Researcher: The target is a CARD domain-containing protein from Metatheria, possibly just one domain of it: MSDEGRRKNFVESVDKSVINDLLDDMMEAKVLNQEEIEEILDQSPTIMRRARVLIDYVIRRGSKACKLFIECIWRRDKHLAEKMKLPPQSKNKY

The starting design is an 87-residue minibinder: MSEIEKFIEEQPILTEEQKNFLYSLAEKIKTEEEFEKSFEEIEKFLEKYENKDIDEKEAEKHLYFILALIYVLELILEEIKKKKALN

Predicted starting complex, target first:
Amino acid sequence: MSDEGRRKNFVESVDKSVINDLLDDMMEAKVLNQEEIEEILDQSPTIMRRARVLIDYVIRRGSKACKLFIECIWRRDKHLAEKMKLPPQSKNKY
Amino acid sequence: MSEIEKFIEEQPILTEEQKNFLYSLAEKIKTEEEFEKSFEEIEKFLEKYENKDIDEKEAEKHLYFILALIYVLELILEEIKKKKALN
């Protein structure tokens, strides 16, 4: 693996990529629109602030938005979701 | 028996302070009005964790709390909706 270029980008990506990935997921799920995501990125220079603003948007959008957020976590980090004992995505039983 | 309380109790990553905060939300929020009033309290609690230079381990723990918070609030909102629809 190539180290130096990826090592710099990896550090910056780890700081931002999980939250940025969740923002993209929220847009795909239509919980947030492009304008709202751009506002979060512009106003929130740190990953912790982006997380706080993201939560505020999700919670204010109600139960459906919260469910979609949990589903995105299952897709992105199954081990985290299992460790926290979040419900798996529901499927119809027979 | 409360599904919310069982979820909170089972969280191995959260601190007792974090768990107690989630318990208090579950006890306090029974209506949409109480839910809306809780936003200020939630924001203040989250500000305690907003540090300019936190390490990766603290950031991960904070992310776990955020996820637990969202799920607990989802369950609370669902209980409110169910009670409102029945009444």

Where do they meet?

Modeller: The binder's third and fourth helices cover a largely helical target surface. Its hydrophobic middle includes I55, I59, F69, I70 and M84, bordered by the positively charged R49, R52, R60 and K67. All structures and outcomes here are computed predictions, untested by experiment.

Researcher: The first trial is I13L+K81E. Binder I13 rests against target K83, and binder K81 grazes target S63.

Modeller: The pair is predicted to strengthen binding and becomes the best design so far. L13 keeps the same contact, while E81 hydrogen-bonds to S63. That bond may help, though neither substitution is isolated.

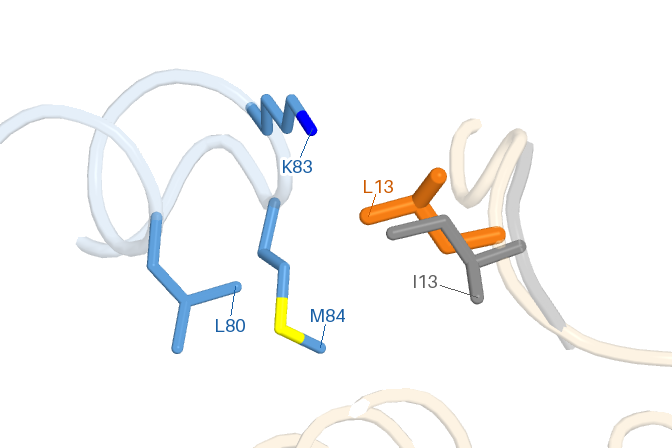
I13L near target L80, K83 and M84, with the old side chain gray, the new one orange and target residues blue. Each close-up shows one of several predicted models, with close polar atoms joined by dashes; the text goes by what most predictions agree on, which may be fewer bonds.

Researcher: Next is L46K+I54M+L73A+E81K. The old residues touch target I55, M48, I59 and S63, respectively.

Modeller: Predicted binding is essentially unchanged, so these are dropped. K46 forms a salt bridge with target D56 but sits near the like-charged R52, effects that may cancel. The others keep their partners, and K81 also hydrogen-bonds to S63, so that bond doesn't require glutamate.

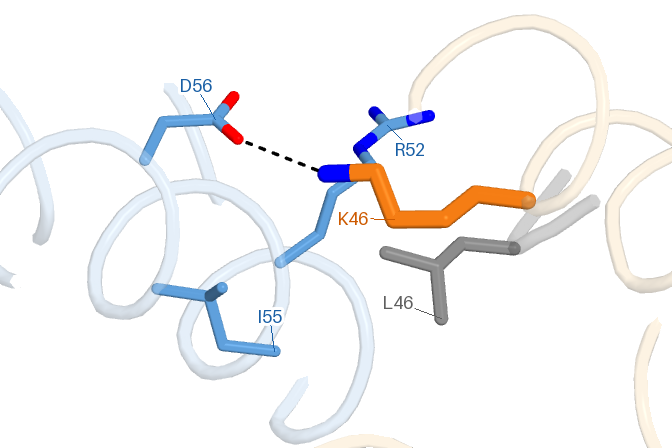
L46K beside target R52, I55 and D56.

Researcher: What about L69N+I70L+E74M? Binder L69 skims target I55, binder I70 meets target I55, C66, F69 and I70, and binder E74 lies against C66 and K67.

Modeller: This comes out ahead in the prediction and is kept. N69 has no steady partner. L70 trades C66 for target V58 and I59, and M74 adds target S63 and I70. Leucine's shape and methionine's flexible, nonpolar chain probably suit this hydrophobic patch, although new salt bridges elsewhere may contribute.

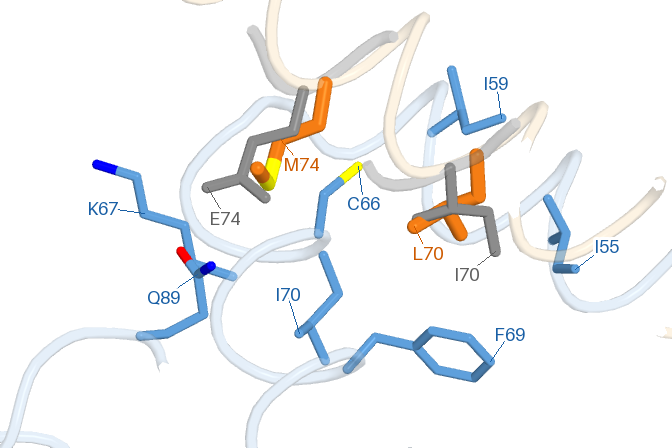
I70L+E74M among target I55, I59, C66, K67, F69 and I70.

Researcher: And P12E+E43D+L73M+K83R? Binder P12 brushes target K83, E43 leans on target R52, and L73 on target I59. Binder K83 has no steady contact.

Modeller: The predicted effect is positive, and all four carry forward. D43 gains a salt bridge and a backbone hydrogen bond with R52, so the shorter acid may be better placed. M73 stays on I59, while E12 and R83 have no lasting partners.

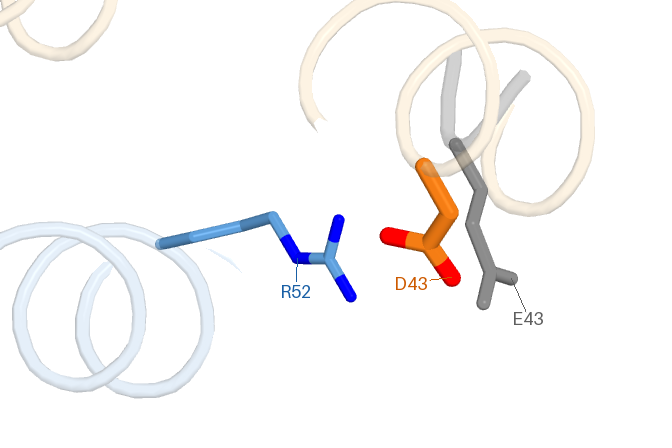
E43D beside target R52.

Researcher: Then Q18M+E47H+N69I+L77M. Binder Q18 and N69 make little or no contact, E47 now only grazes target R52, and L77 covers target G62 and S63.

Modeller: The set is predicted to improve binding and becomes the best design so far. I69 packs against target I55, while the other three leave their contacts much as before. Elsewhere, binder L63 gains target I19 and binder L67 gains target F69. Fuller hydrophobic packing is a plausible reason.

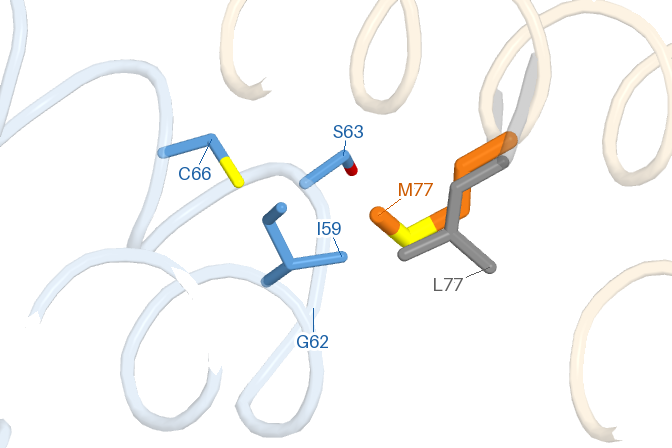
L77M near target I59, G62, S63 and C66.

Researcher: How does F39Y+D43E+Y71K fare? Binder F39 lies on target I59 and R60, D43 pairs with R52, and Y71 spans target I70, L86 and P87.

Modeller: It is predicted to weaken binding sharply and is discarded. No reliable bound arrangement emerges, so new contacts can't be read. Putting charged lysine where a ring covered hydrophobic residues is one suspect.

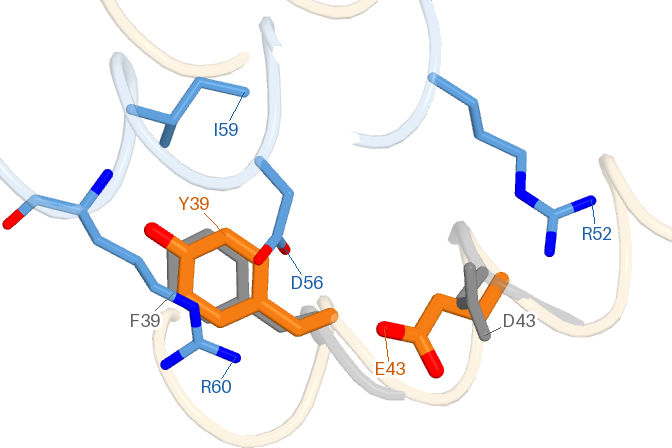
F39Y+D43E laid onto the earlier design's pose, near target R52, D56, I59 and R60.

Researcher: Consider E10V+F35R+F39L+D43E. Binder E10 touches target K85 and F35 touches target I59, with F39 and D43 as before.

Modeller: The prediction is about level, so nothing is adopted. V10 and L39 retain their partners, R35 hydrogen-bonds to the I59 backbone, and binder M77 reaches I59. E43 loses the salt bridge, a loss this combination apparently tolerates.

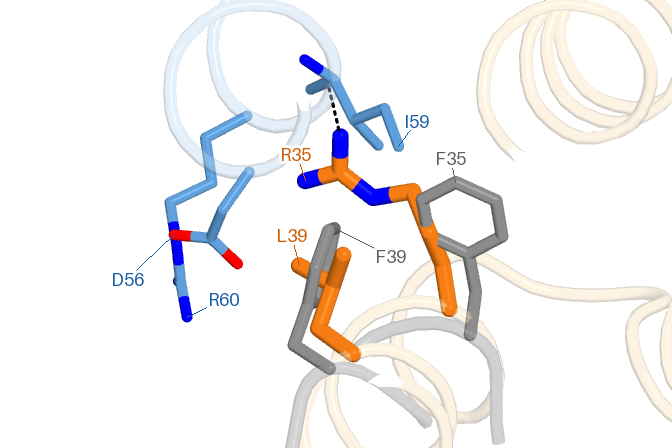
F39L+F35R near target D56, I59 and R60.

Researcher: What of A59F+Y71F+M74L? Binder A59 just reaches target M48, Y71 covers target I70, L86 and P87, and M74 meets target S63, C66, K67 and I70.

Modeller: Predicted binding hardly moves, and the best design so far stands. F59 meets target K16, I47 and M48, while L74 loses target I70. F71 keeps all of tyrosine's partners, suggesting the hydroxyl is dispensable.

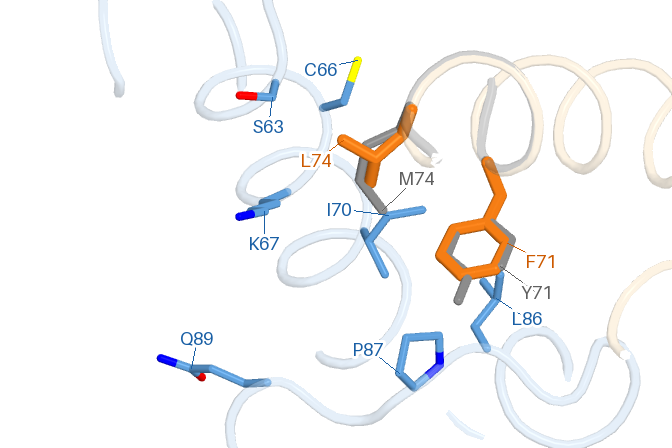
M74L+Y71F near target S63, C66, K67, I70, L86 and P87.

Researcher: Now E10T+F39W, where binder E10 touches target K85, and F39 target I59 and R60.

Modeller: This comes out behind in the prediction and is dropped. Both keep their partners, W39 adds target D56, and binder E50 stops packing on target R49. Tryptophan may be too bulky, but the contacts give no clear explanation.

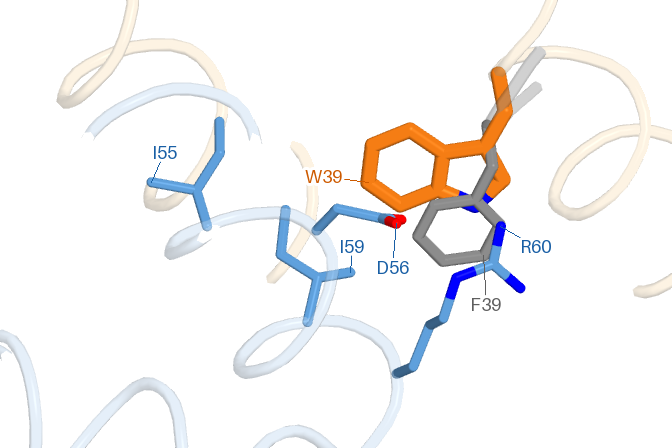
F39W near target I55, D56, I59 and R60.

Researcher: And E36R+A59Y? Binder E36 and A59 lightly touch target R60 and M48, respectively.

Modeller: The predicted effect is neutral, so neither stays. R36 has no steady partner, Y59 lies on target I47 and M48, and binder E81 loses its bond to S63. Again, a ring at binder position 59 adds contact without evident benefit.

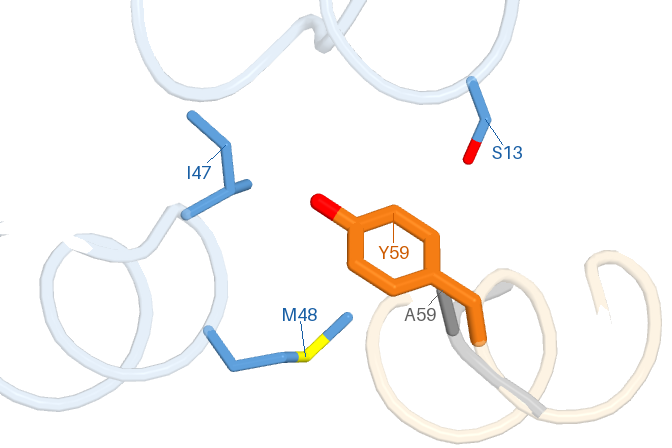
A59Y near target S13, I47 and M48.

Researcher: Take F39L+I69M. Binder F39 sits on target I59 and R60, and binder I69 on target I55.

Modeller: The pair is predicted to impair binding and is set aside. L39 holds only R60, and M69 loses I55. Thinner hydrophobic cover may be responsible. Leucine alone can't be blamed, since an earlier combination tolerated it while keeping the I59 contact.

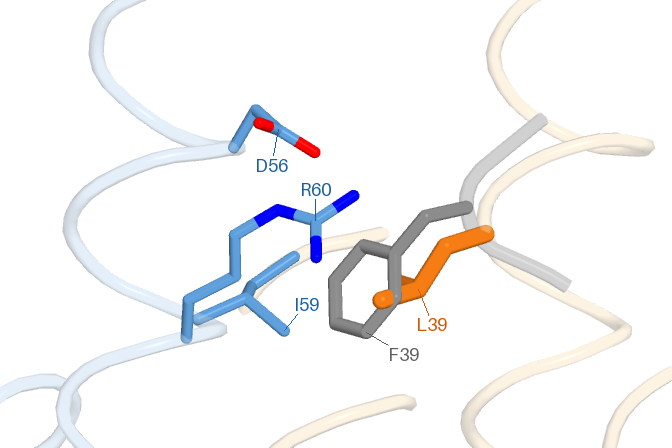
F39L beside target D56, I59 and R60.

Researcher: What happens with D43E+E50D+L70Y+Y71S? Binder D43 pairs with target R52, and E50 with R49 and R52. L70 nestles among target I55, V58, I59, C66, F69 and I70, and Y71 covers the patch around target L86.

Modeller: The predicted effect is strongly negative, with no dependable placement of the binder, so these are rejected. Tyrosine may crowd the pocket, while small, polar serine would leave the neighbouring patch uncovered.

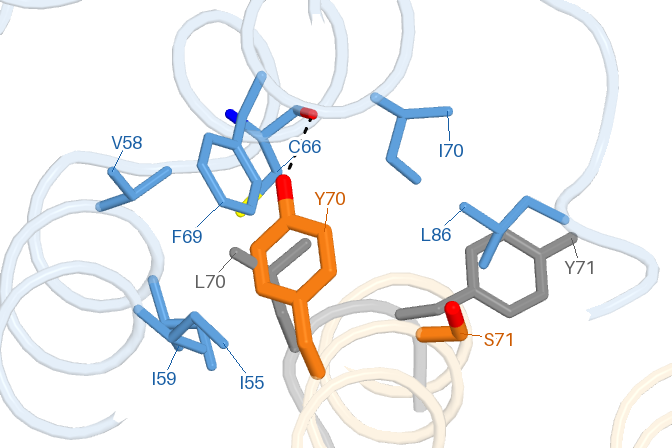
L70Y+Y71S near target I55, V58, I59, C66, F69, I70 and L86.

Researcher: Next, E50R+Y64N+L67I+A68S. Binder E50 bridges target R49 and R52. Y64 touches target L80 and M84, L67 touches target F69, I73 and M84, and A68 grazes M84.

Modeller: The prediction shows no real difference, and these aren't kept. R50 loses both salt bridges, N64 loses L80, I67 loses F69, and S68 still grazes M84. Binder Q11 gains packing on M84, but the contacts don't explain why so much loss is tolerated.

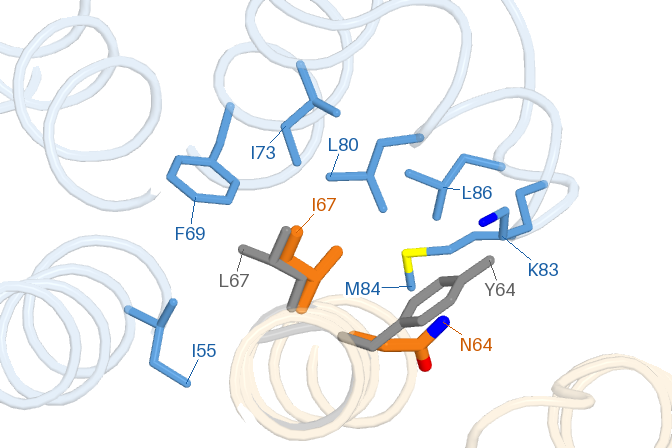
L67I+Y64N near target F69, I73, L80 and M84.

Researcher: How about F35A+F39K+D43E+Y71L? Both binder phenylalanines touch target I59, with F39 also on R60. D43 pairs with target R52, and Y71 covers target I70, L86 and P87.

Modeller: It falls far behind in the prediction, without a trustworthy bound structure, and is dropped. Three aromatic rings vanish and lysine is introduced near R60, so lost packing and charge repulsion could both contribute.

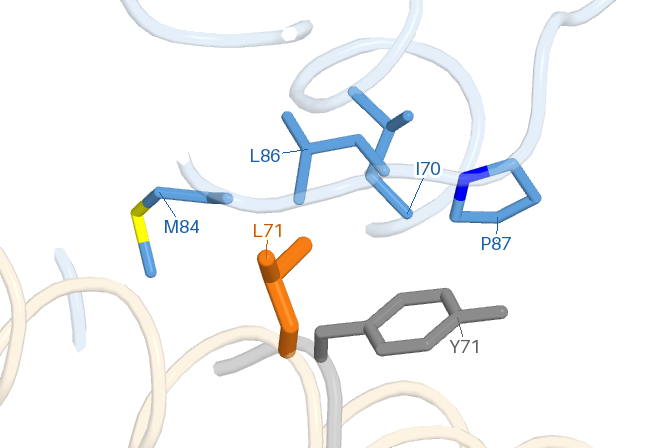
Y71L near target I70, M84, L86 and P87.

Researcher: Then F39L+H47E+L67A+L70F. Binder F39 touches target I59 and R60, H47 brushes R52, L67 meets target F69, I73 and M84, and L70 fills the pocket between target I55 and I70.

Modeller: This is predicted to weaken binding greatly and isn't retained. L39, E47 and F70 keep their partners, but A67 holds only M84. Binder E10, L63 and I69 also lose contacts. Alanine probably leaves a gap, and the rigid ring of F70 may shift the helix.

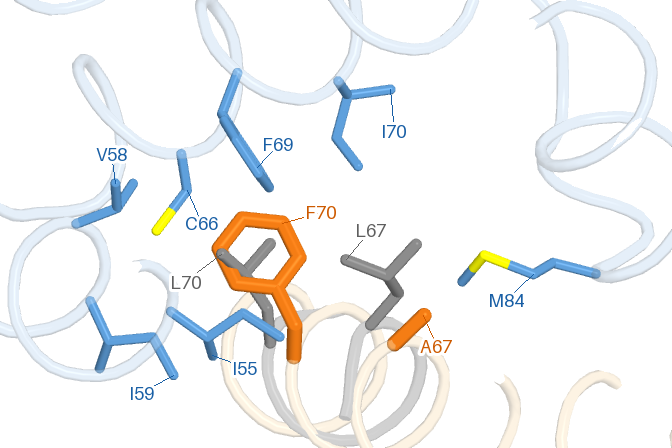
L70F+L67A among target I55, V58, I59, C66, F69, I70 and M84.

Researcher: And L70I+Y71F+M74W+E78Q? Binder L70 fills that pocket, Y71 covers target I70, L86 and P87, M74 spans target S63, C66, K67 and I70, and E78 pairs with K67.

Modeller: The set is predicted to impair binding severely and is discarded. Binder I70 reaches only target I55 and F69, and Q78 loses the salt bridge. F71 and W74 retain their partners, with W74 also hydrogen-bonding to S63. Poorer pocket filling, tryptophan's bulk and the lost charge are all possible causes.

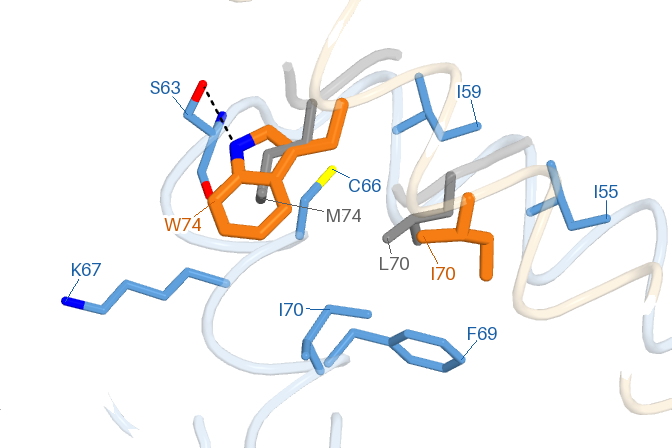
L70I+M74W near target I55, I59, S63, C66, K67, F69 and I70.

Researcher: Which design is best overall?

Modeller: The one from the fifth trial, with a confidently modelled interface and far better predicted binding than the start. It carries P12E+I13L+Q18M+E43D+E47H+L69I+I70L+L73M+E74M+L77M+K81E+K83R.

Its sequence is: MSEIEKFIEEQELLTEEMKNFLYSLAEKIKTEEEFEKSFEEIDKFLHKYENKDIDEKEAEKHLYFILAILYVMMLIMEEIEKRKALN

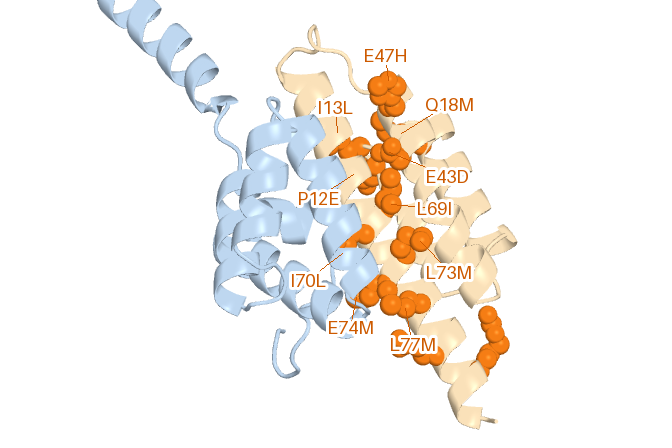
The final complex, with the target pale blue, the binder pale orange and side chains that differ from the start as orange spheres.

Researcher: So what does this target want from a binder?

Modeller: The predictions favor a hydrophobic fourth helix, though grouped substitutions make individual credit uncertain. They favor leucine at binder position 70 for the central pocket, and tyrosine or phenylalanine at 71 over target I70, L86 and P87. Around these sit medium-sized nonpolar side chains at 67, 69, 73, 74 and 77, with F39 covering target I59.

At the rim, the best design offers D43 and E50 to target R52 and R49, and E78 to target K67, although the bridges from 43 and 50 can each be lost in some combinations.

The predictions argue against removing the ring at 71, replacing leucine at 70, shrinking 67 to alanine, or putting tryptophan at 39 or 74, as each appears only in designs that fall behind. A close fit seems to matter more than extra bulk.